The target is a flavodoxin from Bacillota, a small protein that carries electrons on a flavin cofactor.

Target sequence: MKRAVIYYSLSGNTEKYAKDLAHEIGADLIKIKMKNPLPNVKWKQFLIGGRQAIFHEKPEIEHLSQNMDQYDEIIIGTPIWAGQAASPINTVLERKEIAEKATAVFTLSGSGNNTKCAARLRKELPNLKTVSSFVDMNNETAKENPEKLRELVKEIQNGEK

The starting design, a helical minibinder of 63 residues: DEEDEEAKKQMEKILSNPTAKKVYKIYTEDGRGSFEKAFEMFKQEEGRKLFLQIVKDYEKANQ

Predicted structure:
């Protein structure tokens, strides 16, 4: 079983858990980068990122150098922007070889609410089995994230749900 | 302070529109310090104009 964790991260929260997950399941770690990054001004990131999420935009991303044919399963990591996955995830999932292999998603949000994102991705990803919701590290309920990570690892390695 | 008070007034004015309120709710439902970032956005004239354009685009897309 060869796995990849493919993720986008703006503030580092998603990246932290992508690294931890990839380590626990022995997966390759693949970072998505926008060709045109969001401005380095927080209110602009909020405004533009939210627009991109609401309208399901597909910003250009830098080439993913890995051969996706080598992977049996792909795990997708994304922050939640305006109730949806971050827009670069939309671009990556246009590739059918990635979308068909995506069996798990984990999300990072301030509240832990990923309901709209999960509902949309379950419709778009034919083999999606599991969606896990982590909270951003500055939320006090983030202390529950390690247990959620262990549960996600078990679900991936056992193929349950 | 005076900037904060003006931002509150601009925010209230904009969010009196039901579509703008709906878009704002969508923007802020993830809890990622969204109120603080939204508030900083409403302080900026550029932010207010861009947000209002997004509201117009949302209304057209969802009619």
């Amino acid at each position: 079983m060869k796995r990849a964790v493919i993720y986008y991260s703006l503030s580092g929260n998603t990246e932290k858990y992508a690294k931890d997950l990839a380590h626990e399941i022995g997966a390759d770690l693949i970072k998505i980068k926008m060709k045109n990054p969001l401005p380095n001004v927080k209110w602009k990131q909020f405004l533009i990122g939210g627009r991109q999420a609401i309208f399901h935009e597909k910003p250009e991303i830098e080439h993913l150098s890995q051969n996706m044919d080598q992977y049996d399963e792909i795990i997708i990591g994304t922050p939640i922007w305006a109730g949806q996955a971050a827009s670069p995830i939309n671009t990556v999932l246009e590739r059918k070889e990635i979308a068909e292999k995506a069996t798990a998603v984990f999300t990072l949000s301030g509240s832990g609410n990923n309901t709209k994102c999960a509902a949309r991705l379950r419709k778009e990803l034919p083999n999606l089995k599991t969606v896990s919701s982590f909270v951003d590290m500055n939320n006090e309920t983030a202390k529950e994230n390690p247990e959620k990570l262990r549960e996600l690892v078990k679900e991936i390695q056992n193929g349950e749900k | 302070d005076e900037e904060d008070e003006e931002a509150k007034k601009q925010m209230e004015k904009i969010l009196s529109n039901p579509t703008a309120k709906k878009v704002y709710k969508i923007y802020t439902e993830d809890g990622r310090g969204s109120f603080e970032k939204a508030f900083e956005m409403f302080k900026q004239e550029e932010g207010r104009k861009l947000f209002l354009q997004i509201v117009k685009d949302y209304e057209k897309a969802n009619q």

The site on the target has two parts. A helical stretch displays hydrophobic Trp43, Phe46, Leu47, Ile54 and Phe55 alongside positively charged Lys44 and Arg51. Beside it lie loops bearing Ala82 and Ser109 to Gly112, with Lys116 and Asp136 nearby.

All structures and binding effects here come from computation, not measurement. Each mutant is made from, and compared with, the parent sequence, meaning the best design so far. Replacements always refer to the binder.

Lys8, in the binder's first helix, makes no lasting contact with the target. After K8E, does binding go down? No, it is predicted to go up, and K8E joins the parent sequence. Glu8 makes no lasting contact either, so contacts do not explain the gain.

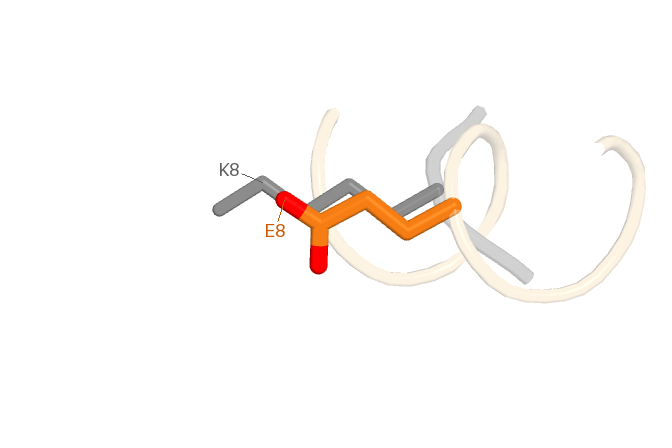
K8E, with the old side chain gray and the new one orange; target residues, blue in the close-ups, are too distant to appear here. Each close-up shows one of several predicted models, with close polar atoms joined by dashes; some don't hold up in repeat predictions, and the text doesn't count them.

Lys37, in the binder's third helix, rests against the target's Phe46. Should K37Q be considered a downgrade? No, it is modelled as a lateral move and is not kept. Gln37 still meets Phe46, reaches the target's Lys42 and hydrogen-bonds to the backbone of its Trp43. New contacts need not bring a net benefit.

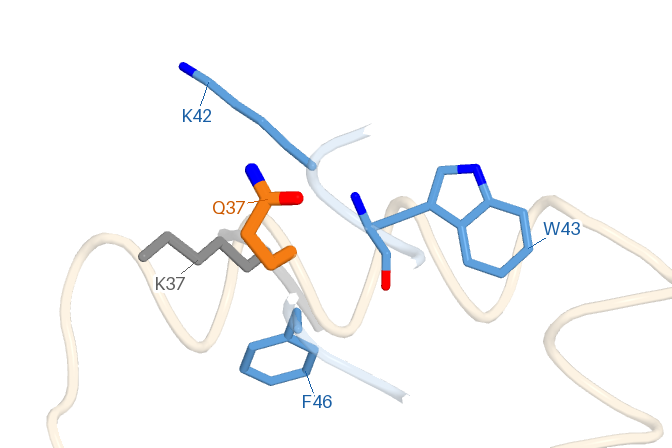
K37Q with the target's Lys42, Trp43 and Phe46.

The binder's Ile26, in the second helix, touches the target's Ile54 and Ala82. In its fourth helix, Leu50, Ile54 and Asp57 together cover the target's Leu47, Arg51 and Phe55. Does binding survive I26P, L50F, I54V and D57G intact? No, it is predicted to weaken greatly. Pro26 loses the target's Ile54 and Gly57 hardly reaches Phe55, although Phe50 and Val54 find additional partners. Proline and glycine both tend to destabilize helices, a plausible cause, but no single replacement can be blamed.

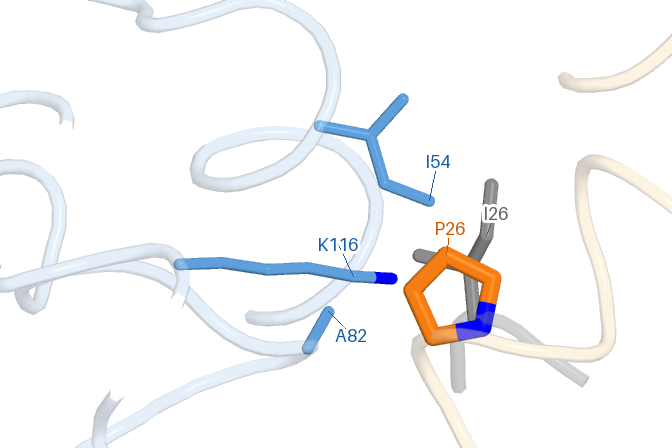
I26P with the target's Ile54, Ala82 and Lys116.

Glu46, in the binder's fourth helix, lies against the target's Trp43 and forms a salt bridge with its Lys44. How does E46V change binding? It severely erodes predicted binding, and the mutant cannot be placed reliably on the target. Valine is short and uncharged, so loss of the salt bridge is a likely contributor.

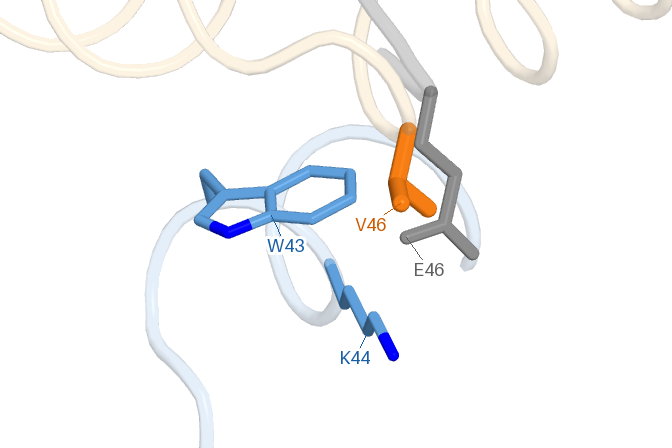
E46V with the target's Trp43 and Lys44.

Tyr27, in the binder's second helix, nestles among the target's Phe46, Leu47, Gly50 and Ile54, hydrogen-bonding to the backbone of Leu47 and Arg51. The binder's loop residue Asp30 bonds to the target's Gly110 and Ser111. Binder Ala38 touches target Phe46, and binder Gly47 grazes target Trp43 and Leu47. After Y27H, D30H, A38V and G47I, does binding go down?

Yes, the prediction falls steeply. His27 loses the target's Ile54 and Arg51, His30 loses Ser111, and Val38 leaves Phe46, while Ile47 settles against Trp43. The missing hydrogen bonds may matter, though the four effects cannot be separated.

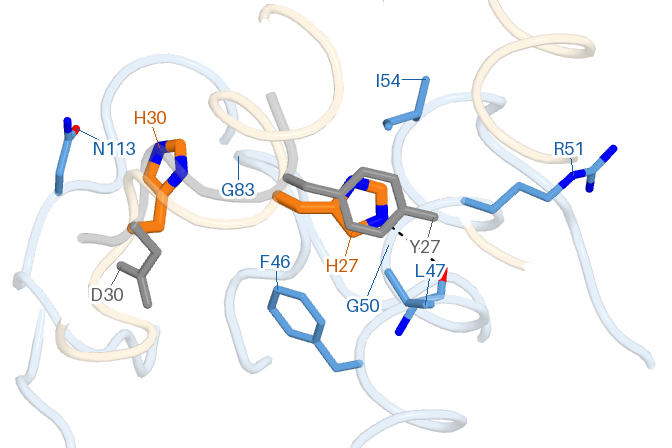
D30H and Y27H with the target's Phe46, Leu47, Gly50, Arg51, Ile54, Gly83 and Asn113.

Along the binder's fourth helix, Glu46 pairs with target Lys44, Phe51 brushes target Leu47, Ile54 meets target Leu47 and Arg51, and Asp57 meets target Phe55. Is the mutant with E46S, F51M, I54Q and D57Q a downgrade? Yes, a large computed downgrade, with no dependable bound arrangement. Removing the charge at position 46 could contribute, as could making position 54 polar.

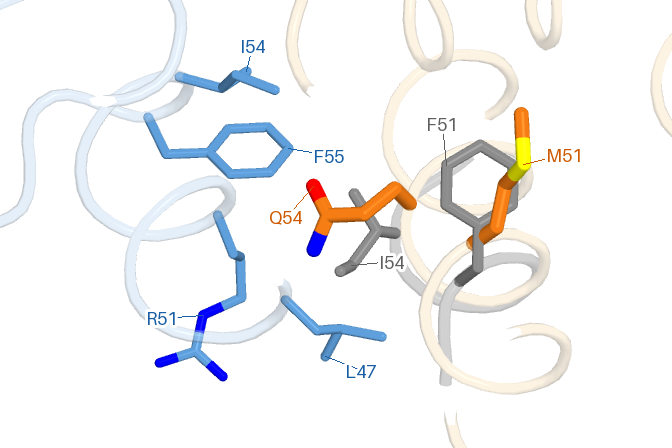
I54Q and F51M, overlaid on the parent's pose, with the target's Leu47, Arg51, Ile54 and Phe55.

Return to the binder's Glu46 and its target partners, Trp43 and Lys44. Does binding survive E46M intact? No, it is expected to weaken sharply. Met46 holds neither partner. Since methionine is long and comfortable in helices, yet fares poorly like valine, the negative charge is probably what matters.

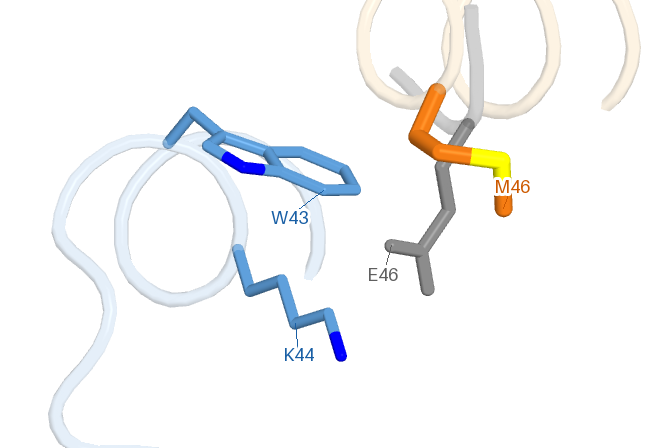
E46M with the target's Trp43 and Lys44.

The binder's loop residue Glu29 forms a salt bridge with target Lys116, as Glu46 does with target Lys44. Its Ala38 touches target Phe46, and its Ala61 just reaches target Phe55. What do E29R, A38K, E46D and A61R do to binding? They erode it in the model. Arg29 puts a positive charge beside Lys116, Lys38 loses Phe46, and Asp46 keeps Trp43 but not the salt bridge, while Arg61 lies against Phe55. Charge repulsion and aspartate's shorter reach are both plausible costs.

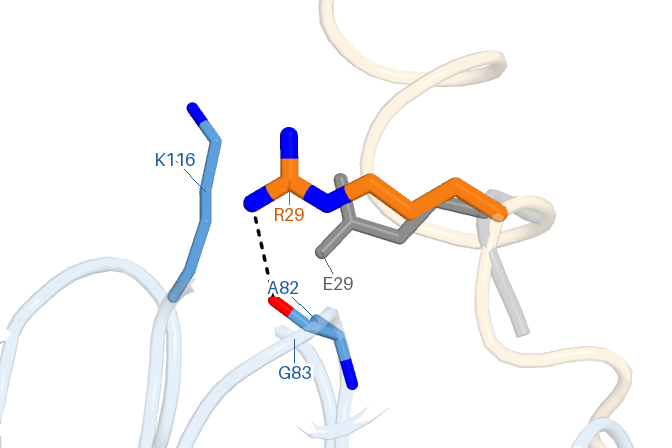
E29R with the target's Ala82, Gly83 and Lys116.

Now take the binder's Glu29, the partner of target Lys116, on its own. After E29Q, does binding go down? No, predicted binding stays level, and the parent sequence keeps glutamate. Gln29 turns to the target's Ala82 and Gly83, hydrogen-bonding to the Ala82 backbone. Either this salt bridge is worth little or the new contacts make up for it.

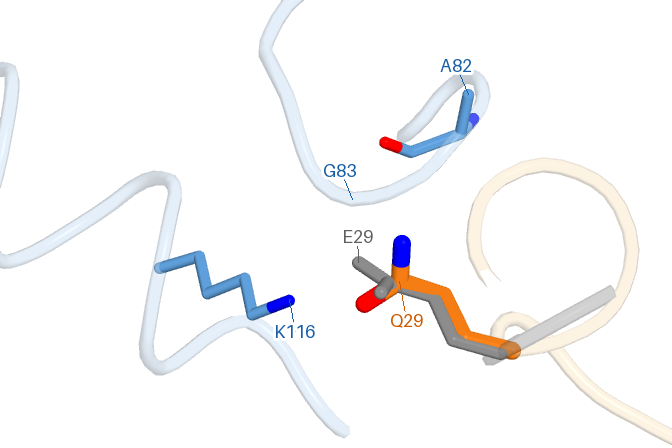
E29Q with the target's Ala82, Gly83 and Lys116.

The binder's Asp30 fits against the target's Ser109 and Gly110, and its side chain hydrogen-bonds to Gly110 and Ser111. Should D30E count as a downgrade? Yes, it is a predicted downgrade. Glu30 retains only the bonds from its own backbone to Ser111. The charge is unchanged, so the extra carbon probably carries the carboxylate past the spot where the loop can hold it.

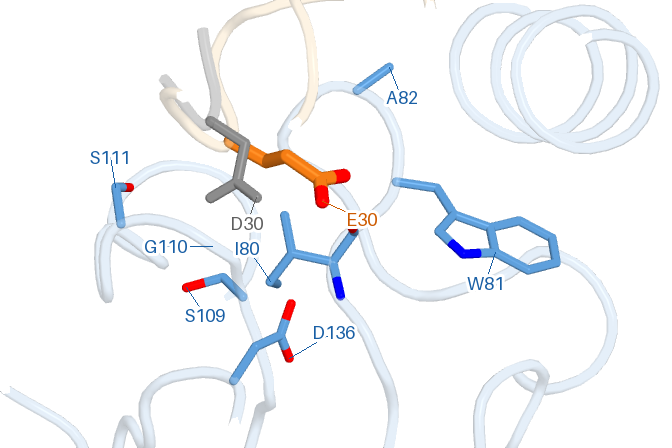
D30E with the target's Ile80 to Ala82, Ser109 to Ser111, and Asp136.

The binder's Lys37 leans on the ring of target Phe46. Does binding survive K37R intact? Yes, it is computed to be about the same, and lysine stays. Arg37 preserves that contact while bringing its charge near the target's Lys42, apparently at little cost.

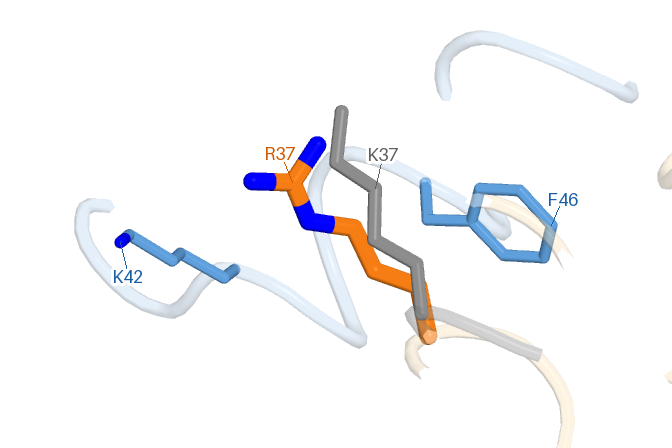
K37R with the target's Lys42 and Phe46.

The binder's Ile26 and Tyr27 cover the target's hydrophobic patch around Ile54, while its Ser34 touches target Phe46 and its Leu50 touches target Leu47. How do I26D, Y27E, S34A and L50N change binding? They erode predicted binding drastically, leaving no trustworthy placement. Burying two carboxylates against a nonpolar surface would be costly, which is a likely explanation, though this mutant does not isolate it.

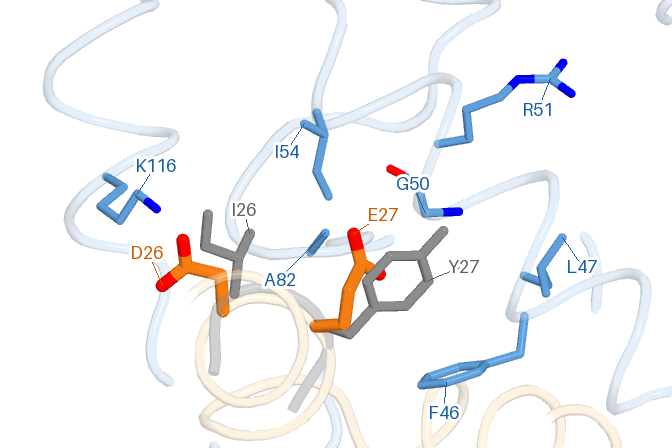
Y27E and I26D, overlaid on the parent's pose, with target residues including Phe46, Leu47, Ile54 and Ala82.

The binder's Tyr27 bonds to the target's helical backbone, its Glu29 pairs with target Lys116, and its Gly47 and Phe51 skim target Leu47. After Y27F, E29Q, G47Y and F51D, does binding go down? Yes, it drops a long way in the prediction, and the bound arrangement becomes uncertain. E29Q was harmless alone, so suspicion falls on the others: Phe27 lacks the bonding hydroxyl, Tyr47 adds bulk, and Asp51 may disturb the binder's own packing.

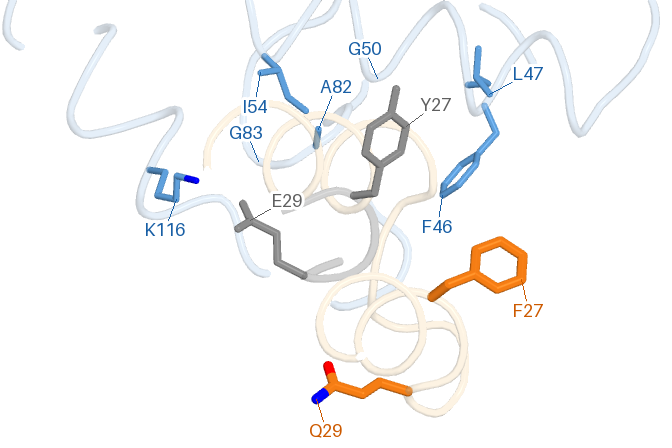
Y27F and E29Q, overlaid on the parent's pose, with target residues including Phe46, Leu47, Ile54 and Lys116.

Lys25, in the binder's second helix, has no steady partner on the target. The binder's Ser34, loop residue Gln44 and Leu50 touch the target's Phe46, Trp43 and Leu47, respectively. Is the mutant with K25D, S34A, Q44H and L50E a downgrade?

No, it is a predicted upgrade, and all four replacements enter the parent sequence. His44 keeps the packing against Trp43 and adds a hydrogen bond to it. Ala34 and Glu50 retain their predecessors' partners, Asp25 still has none, and a few contacts elsewhere lapse. The new bond may help, as may added negative charge facing a site rich in positive residues, but the credit belongs to the group.

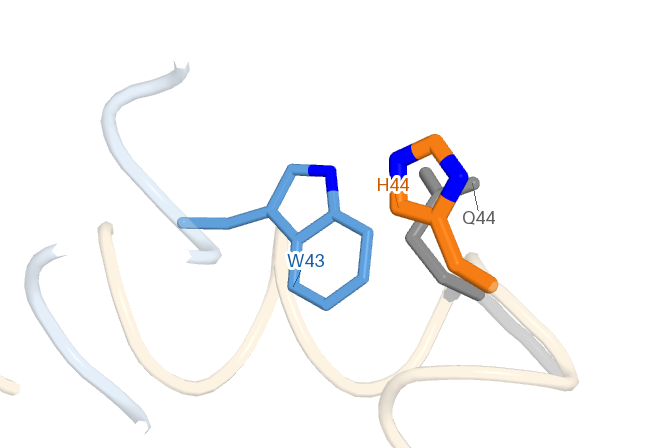
Q44H with the target's Trp43.

The binder's Val23 grazes the target's Ile54, and its Tyr58 rests on that same residue. In its third helix, Glu40 and Met41 touch target Trp43, with Met41 also reaching Leu47. Does binding survive V23T, E40K, M41L and Y58D intact? No, modelled binding weakens. Thr23 changes little and Leu41 adds target Phe46, but Lys40 nearly leaves Trp43 and Asp58 shifts from target Ile54 to Phe55. The binder's Glu46 also loses its salt bridge. That loss and the reduced hydrophobic cover are both possible causes.

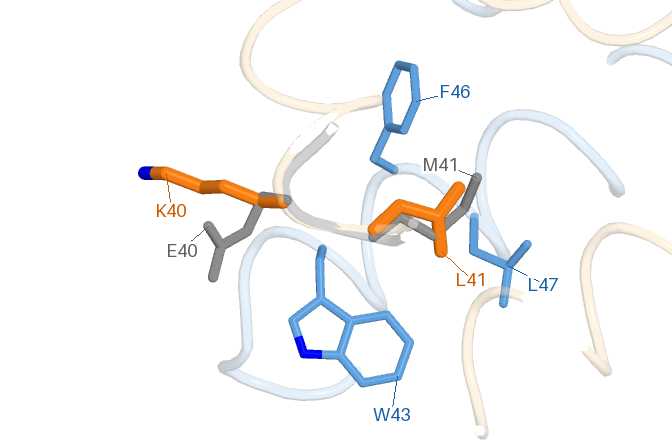
M41L and E40K with the target's Trp43, Phe46 and Leu47.

Consider reversing the charge of the binder's Lys37, which sits on target Phe46. How does K37E change binding? It leaves predicted binding about as it is and is not adopted. Glu37 touches the target's Lys42, Trp43 and Phe46 and bonds to the Trp43 backbone. Charge seems to count for little at this position.

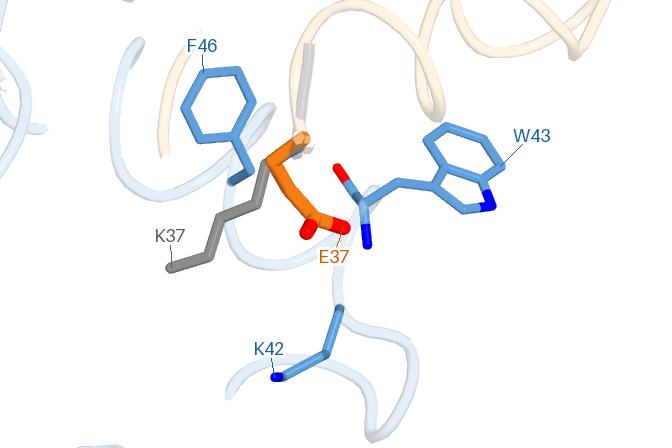
K37E with the target's Lys42, Trp43 and Phe46.

Ala61, near the end of the binder's fourth helix, makes only glancing contact with target Phe55. After A61I, does binding go down? No, it stays level in the model, and alanine remains. Both Ile61 and the binder's Ile54 now press against Phe55, suggesting that extra packing at this edge earns little.

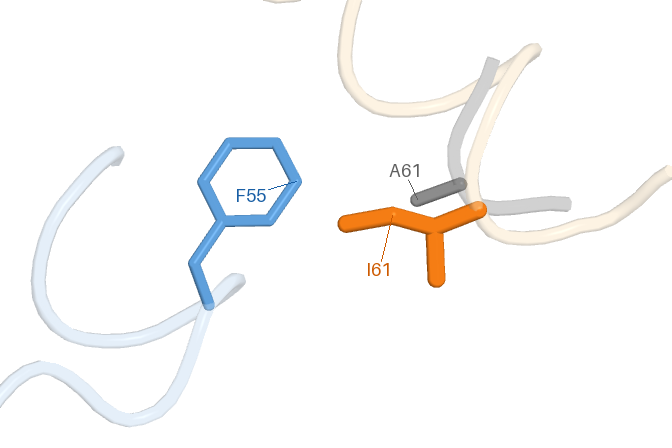
A61I with the target's Phe55.

Suppose the binder's Lys37, against target Phe46, gives way to a purely hydrophobic residue. Should K37L be considered a downgrade? No, it is computed as essentially a lateral move, and the parent sequence stands. Leu37 touches the target's Lys42 and Phe46, and the binder's Asp57 gains a salt bridge with target Arg51. Every residue tried at position 37 keeps the Phe46 contact, which may be all that is needed there.

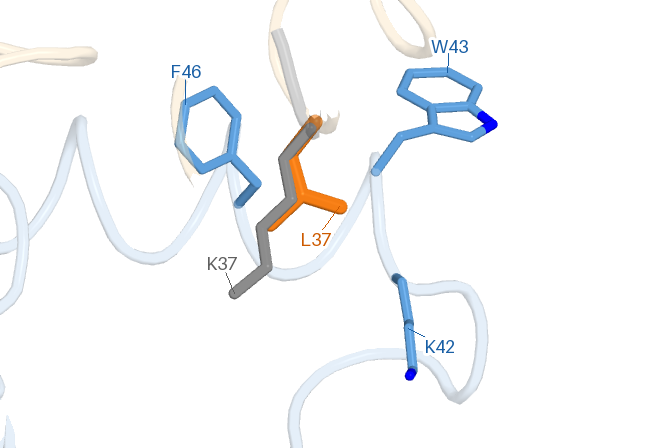
K37L with the target's Lys42, Trp43 and Phe46.

The best design overall carries K8E, K25D, S34A, Q44H and L50E. It is predicted to bind better than the starting design, and its interface is modelled with confidence.

Final sequence: DEEDEEAEKQMEKILSNPTAKKVYDIYTEDGRGAFEKAFEMFKHEEGRKEFLQIVKDYEKANQ

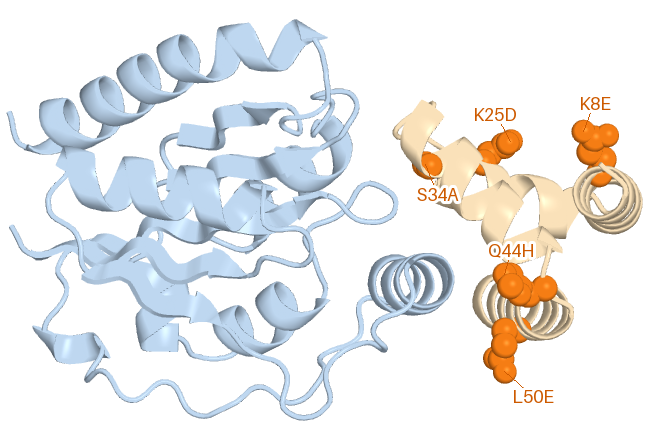
The whole final complex, with the target pale blue, the binder pale orange and the side chains that differ from the start as orange spheres.

What, then, does this target want from a binder? The predictions most clearly favor two precisely placed acids, each tested by single replacements. Binder position 46 needs glutamate, apparently to reach the target's Lys44, and position 30 prefers the shorter aspartate, which fits the target's loop at Gly110 and Ser111.

They also favor keeping the target's hydrophobic stretch covered by the binder's Ile26, Tyr27, Met41, Ile54 and Tyr58, with a small Ala38 and with Tyr27 bonding to the target's backbone. That evidence comes from combined replacements, as does the support for His44 against target Trp43, together with binder Asp25, Ala34 and Glu50. The binder's Glu8 is favored without any steady contact, while its positions 29, 37 and 61 tolerate the single replacements tried.

The predictions argue against uncharged residues at binder position 46 and against treating aspartate and glutamate as interchangeable. More tentatively, they disfavor acids at positions 26, 27, 51 and 58, a positive charge facing the target's Lys116, and new prolines or glycines in the contacting helices.